Student: What surface of the target does the binder cover?

Tutor: The target is a mycobacterial anti-sigma factor antagonist. The binder, an antibody Fv, covers helices and adjoining loops, where hydrophobic side chains lie among polar and charged ones. Every structure and outcome here is computed, and none is measured.

Student: The target sequence is: MPPLTVSEDQVQDAVVVRVAGDLDAASADALRTGLRGALPGAAQQPSRLLVVDLTEVSYFGSAGLNAMLDCRDEAAAQHVTMTLVAKHPVVTRPIEVTGLGDVLPVHPTVAAALEGTGPPG

The starting binder is: VH: QVHLVQSGAEVKEPGSSVTVSCKASGGTFNITIISWVRQAPGQGLEWMGGIIIKYGKATSAQRFQGRVTFTADESTTTVYMDLSSLRSDDTAVYYCAREEFYDSPSTGYIGPAQLGSWGQGTLVTVSS VL: EIVMTQSPATLSLSSGERATLSCRASRSVDYALAWYQQKPGQAPRLLIYDTSKRGTGFSARFAGSGSGTEFTLTISSLQSEDSAIYYCQQTDAGFLRTFGQGTKVEIK

Folding the sequences together gives this model.
């Protein structure tokens, strides 16, 4: 069973959550817990930005996508903007084929996510 | 099991508008994406567009832009297709279908969409 | 936009024969290709998804193959219930979904 790792960092005035491993039915709750844990910190920053760095994700299935959307909706309810960082098709293709690019914006790097995303409203 | 029920057949005058509803029930909801596909008598399938119910995010095929609008009511899991400025060549059966996705262990990500569940179809006749 | 072209328009074969239906995309759709079976007066049914995976209720007589721009549906040992129109559909272009014009399969 490959372990999912979820770690939290702060870059500039954004909370960055780094995820490594497989996002599947077995790991979806760990993802939810890690992202929910990061929301209060992100909500207290001027940017109100939560960056989810998926660069080290090796599998991104429907259960992982659902967990990501749940957390995105929770963030939006707290006026936190959630964005993703990924380059590899393992993450970018699920977003493309589902048509969710406007709901879950994807940037190639953390730096790009910090430049391309502003706080809601 | 996903179950899609559409509103009944309609007879319309040219220049008017029609609304076809599609209620989704059953199955497991994580995201619900509904496509609309029409079929004129004796013709093939024509994708019109679709909508992500939860986010109200709609896309229309280019040939229908300006005439078709998709809306959703998340509380009832119902989508609506409004087609305006009706012409006789809009006479068709209008289907809603739920997009379904699957996990692909071989690629490591979600497989492409397919229309796994279809409504019964709604005949819209535009008098000539 | 991606154009999906099917051939032949009509395929008329005897029971027990092998049917081969072709679908060509105007640009690569990778493996994002589905096939649907539609009988008169019915909604389409999902027959094949992801190029080669069979939909619910279809036997191994139906096989899909291909990649990129060229795809094939094969029906081994045709049976009378296989008489229908078959549509391919690309699902690679984001939220956009494009159908081919269909191939009618008739049993002599």

Tutor: H: and L: mark the heavy and light chains, each numbered sequentially, and target residues have no prefix. We compare each variant with the incumbent, the best design so far.

Student: In the model, do H:E99V and H:Y109H tighten or loosen the complex?

Tutor: Neither; the modelled complex is about as tight, so the incumbent stays. Position H:99 has no steady contact either way. In CDR-H3, H:Tyr109 lies against Pro89, Val90, Arg93 and Pro94, while the smaller histidine keeps only Val90 and Pro94.

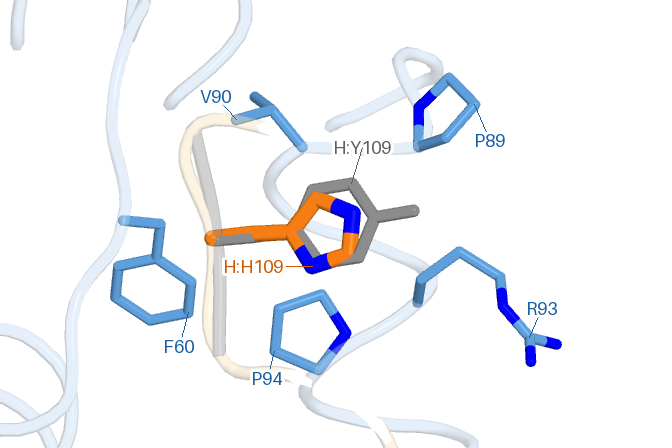
H:Y109H near Pro89, Val90, Arg93 and Pro94, with the old side chain gray, the new one orange and target residues blue. Only one of the repeated predictions is pictured each time, with dashes for its possible hydrogen bonds; the text counts only contacts that most of the models share.

Student: Does H:Y55F make this a better binder?

Tutor: No, a worse one by prediction. H:Tyr55, in CDR-H2, rests against Leu69, Leu100 and Val103 and hydrogen-bonds to Asp73. Phenylalanine keeps the hydrophobic partners and reaches Arg72, but loses Asp73. The missing hydroxyl is the likely cost.

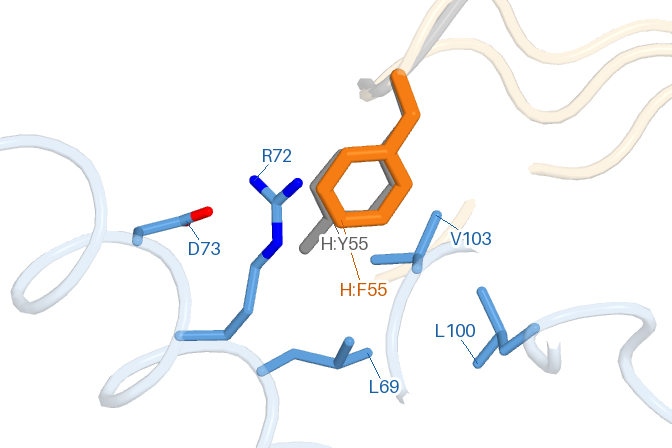
H:Y55F beside Leu69, Arg72, Asp73, Leu100 and Val103.

Student: Does H:Y55F together with H:Y109T reduce binding?

Tutor: No, predicted binding holds, and the incumbent stays. H:Phe55 again loses Asp73, and now Leu69 too. H:Thr109 gives up Pro89 and Arg93 but hydrogen-bonds to the backbone of Phe60 and Val90, which may offset the loss.

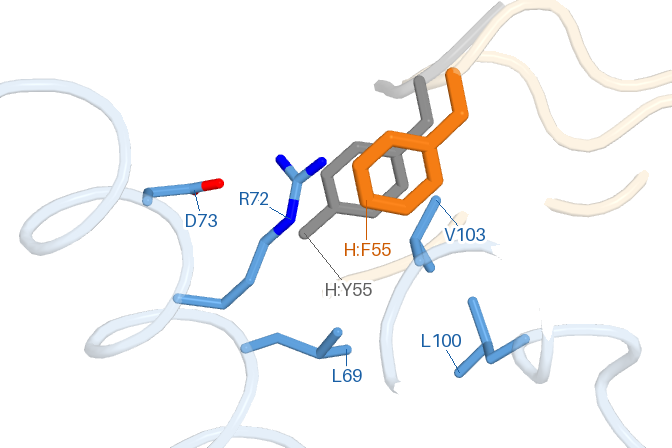
H:Y55F among Leu69, Arg72, Asp73, Leu100 and Val103.

Student: Do H:D103Y and H:I110L tighten or loosen the modelled complex?

Tutor: They loosen it greatly. In the incumbent's CDR-H3, H:Asp103 hydrogen-bonds to the side chain and backbone of Ser62, and H:Ile110 fits against Gly61, Ser62, Leu65 and Pro94. The variant cannot be placed reliably, so its contacts are unknown. A bulky tyrosine may disrupt this close fit, but either mutation could be responsible.

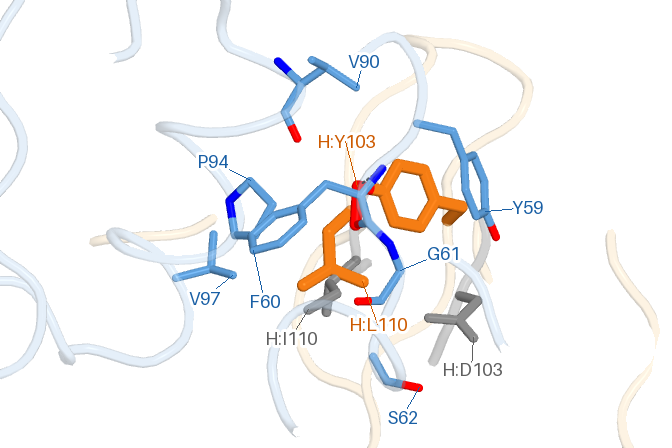
H:D103Y and H:I110L near Phe60, Gly61, Ser62 and Pro94.

Student: Do H:Y109H and L:F95Q make a better binder?

Tutor: Yes, the prediction improves, and this becomes the incumbent. H:His109 gives up Pro89 but retains Val90, Arg93 and Pro94. In CDR-L3, L:Phe95 only grazes Glu96, Thr98 and Gly99, whereas glutamine settles against Gly99. H:Ile33 also gains Thr98. The histidine brought no gain alongside H:E99V, so glutamine may matter, but neither is tested alone.

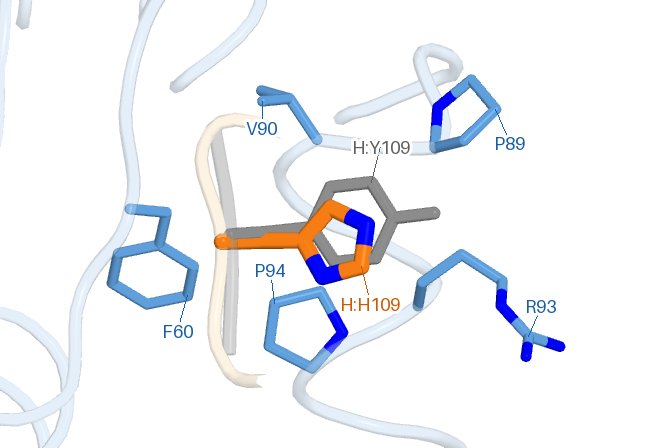
H:Y109H beside Pro89, Val90, Arg93 and Pro94.

Student: Do H:Y55S and H:F101L reduce binding?

Tutor: Yes, predicted binding falls sharply. Serine loses the tyrosine's contacts and merely brushes Gly99. H:Phe101, in CDR-H3, covers Val97 and Thr98, but leucine only skims Ser62 and Thr98. L:Arg97 also loses its hydrogen bond to the Val97 backbone. Both replacements are probably too small to fill the space the rings leave.

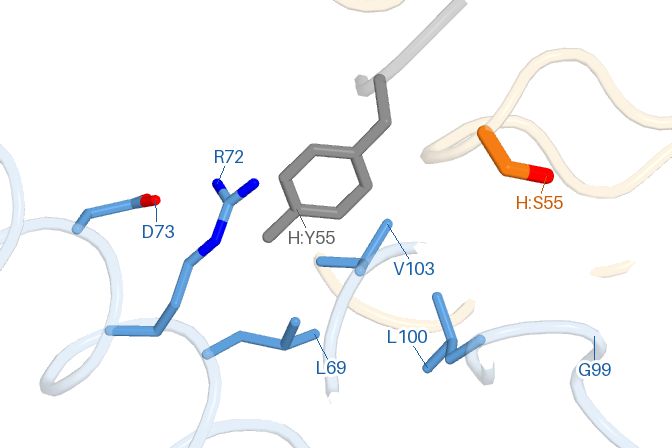
H:Y55S near Leu69, Asp73, Gly99, Leu100 and Val103.

Student: In the model, do H:N30A and H:Y55I tighten or loosen the complex?

Tutor: They loosen it. In CDR-H1, H:Asn30 leans against Asn66, while alanine makes a backbone hydrogen bond to it. H:Ile55 touches Asp102 and Val103 but loses Leu69, Asp73 and Leu100. Backbone bonds to Phe60 and Val97 disappear too. Hydrophobicity alone seems insufficient at H:55, though the alanine may share the blame.

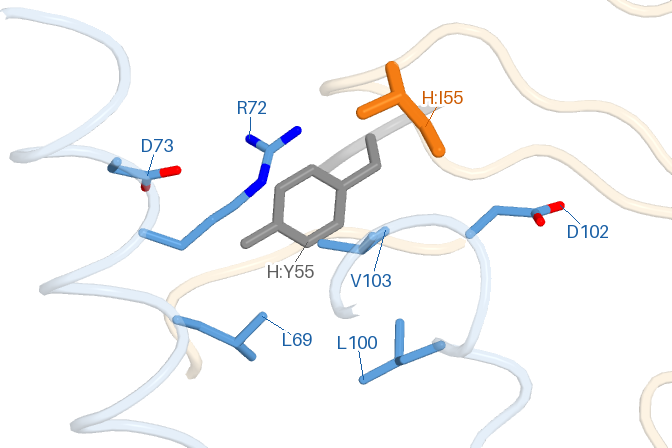
H:Y55I near Leu69, Asp73, Leu100, Asp102 and Val103.

Student: Do H:I52S and H:S104T make a better binder?

Tutor: No, the model rates it worse. H:Ile52, in CDR-H2, meets Leu100, whereas serine finds no steady partner, and several CDR-H1 contacts vanish. Position H:104 only grazes Tyr59 either way, so the lost hydrophobic contact is the likelier cause.

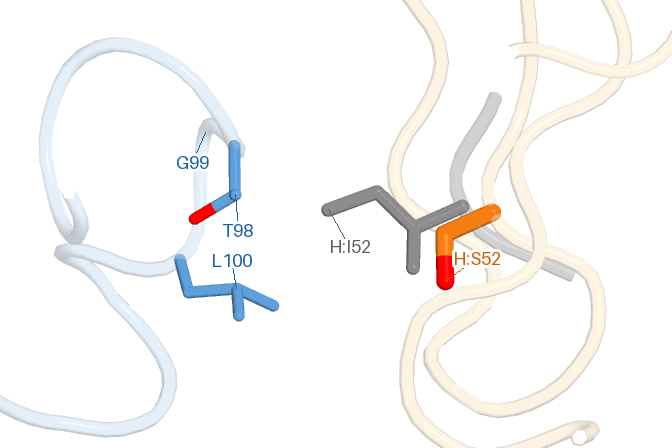
H:I52S beside Thr98, Gly99 and Leu100.

Student: Do H:I31F and H:A113P reduce binding?

Tutor: No, they increase predicted binding, and both join the incumbent. H:Ile31, in CDR-H1, touches Leu69 and Leu100; phenylalanine keeps both and extends to Thr98. In CDR-H3, H:Ala113 has no steady contact, while proline reaches Val97. Both plausibly bury more nonpolar surface, and their shares cannot be separated.

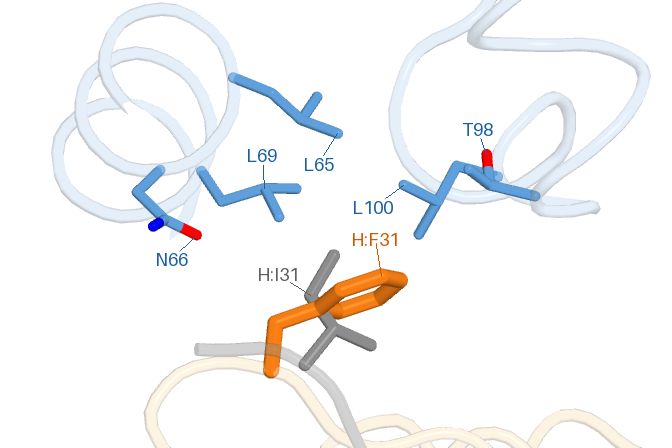
H:I31F among Leu65, Asn66, Leu69, Thr98 and Leu100.

Student: Does H:F29S tighten or loosen the modelled complex?

Tutor: It tightens the complex and is carried forward. H:Phe29 has no steady contact in the incumbent, and serine just brushes Asn66. Its neighbours change more: H:Asn30 gains Leu69, and H:Phe31 gains Ser62 and Asn66 while releasing Leu100. Removing the ring may let CDR-H1 settle along that helix.

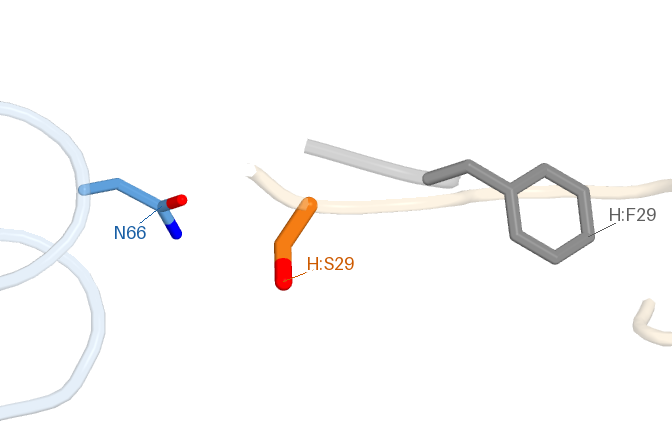
H:F29S near Asn66, with the old binder laid onto the new pose.

Student: Does H:G108A make a better binder?

Tutor: No, it is predicted to be no different, so glycine stays. This CDR-H3 position bonds backbone to backbone with Phe60, which alanine also manages. The added methyl touches Tyr59 without evident benefit.

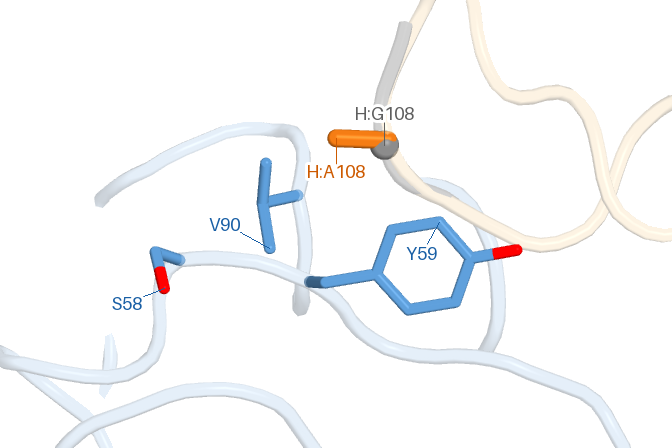
H:G108A near Ser58, Tyr59 and Val90.

Student: Does H:S104D reduce binding?

Tutor: No, modelled binding holds, and the incumbent is unchanged. Serine and aspartate both only skim Tyr59, so the new charge probably has little to interact with.

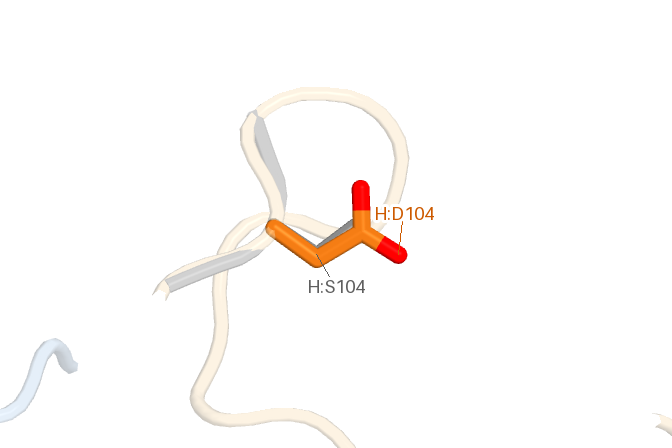
H:S104D, with no target residue close enough to be drawn.

Student: In the model, do H:S29G and H:D103S tighten or loosen the complex?

Tutor: They loosen it greatly. Glycine loses a faint contact with Asn66 and may make CDR-H1 more flexible. H:Ser103 loses the aspartate's hydrogen bonds to Ser62 and its contact with Gly61, while H:Phe31 also leaves Ser62. Both variants lacking H:Asp103 fare badly, which suggests it is an anchor, although each carries another mutation.

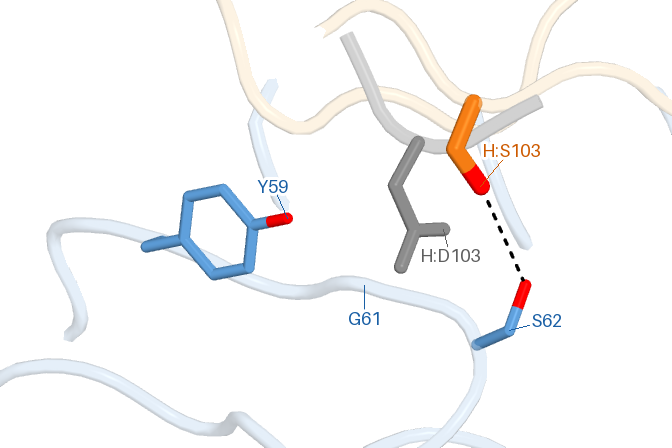
H:D103S beside Tyr59, Gly61 and Ser62.

Student: Do H:N30D and H:F31S make a better binder?

Tutor: No, a far worse one in the prediction. H:Asn30 hydrogen-bonds to Asn66 and Asp70; aspartate loses those bonds and puts a negative charge close to Asp70. H:Phe31 spans Ser62, Leu65, Asn66, Leu69 and Thr98, while serine hardly reaches Leu69. Repulsion and lost packing probably both contribute.

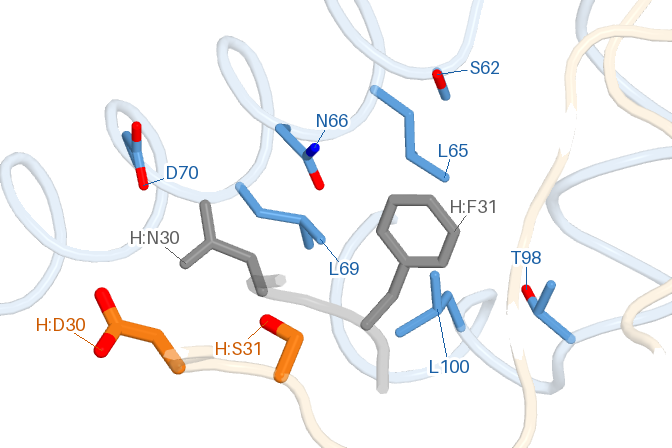
H:N30D and H:F31S near Leu65, Asn66, Leu69, Asp70 and Thr98.

Student: Do H:P112L and L:Q95P reduce binding?

Tutor: Yes, they reduce predicted binding. In CDR-H3, H:Pro112 has no steady contact, and leucine reaches Val97, but H:Phe101 loses that same residue. L:Pro95 trades the glutamine's firm contact with Gly99 for glancing ones, and H:Phe31 and H:His109 lose Thr98 and Arg93 respectively. Moving prolines in or out may reshape the loops.

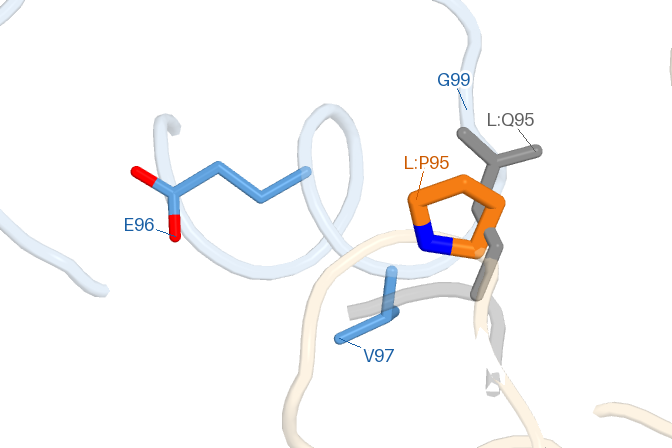
L:Q95P beside Glu96, Val97 and Gly99.

Student: Which design is best overall?

Tutor: The one carrying H:F29S, H:I31F, H:Y109H, H:A113P and L:F95Q. It is predicted to bind far better than the start, with a confidently modelled interface.

Its sequence is: VH: QVHLVQSGAEVKEPGSSVTVSCKASGGTSNFTIISWVRQAPGQGLEWMGGIIIKYGKATSAQRFQGRVTFTADESTTTVYMDLSSLRSDDTAVYYCAREEFYDSPSTGHIGPPQLGSWGQGTLVTVSS VL: EIVMTQSPATLSLSSGERATLSCRASRSVDYALAWYQQKPGQAPRLLIYDTSKRGTGFSARFAGSGSGTEFTLTISSLQSEDSAIYYCQQTDAGQLRTFGQGTKVEIK

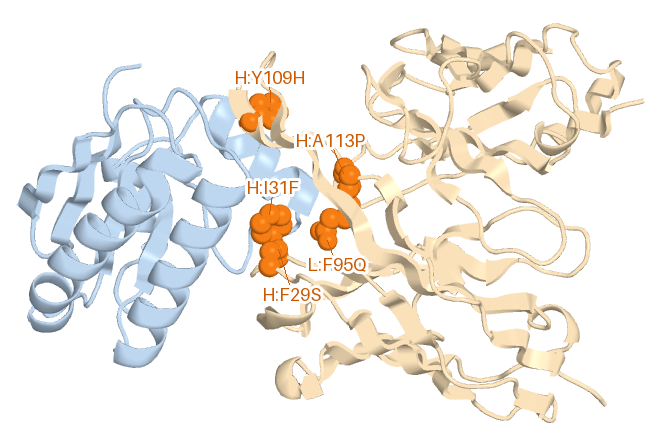
The final complex, with the target pale blue, the binder pale orange and side chains that differ from the start as orange spheres.

Student: So what does this target want from a binder?

Tutor: The predictions favor large nonpolar side chains over its hydrophobic patch: H:Phe31 across Leu65 and Leu69, H:Ile52 at Leu100, H:Phe101 over Val97 and Thr98, and H:Ile110 between Leu65 and Pro94. Tyrosine suits H:55, combining a ring with a hydrogen bond to Asp73.

Around that patch they favor matched polar partners: H:Asp103 for Ser62, and neutral H:Asn30 for Asn66 and Asp70. Salt bridges from H:Lys54 to Asp73 and L:Asp92 to Arg93 persist, though no variant mutates them. Serine is preferred to phenylalanine at H:29, while H:104, H:108 and H:109 tolerate some change.

They disfavor shrinking the main hydrophobic side chains, replacing H:Asp103 and placing negative charge beside Asp70, with the caution that most of this evidence comes from paired mutations.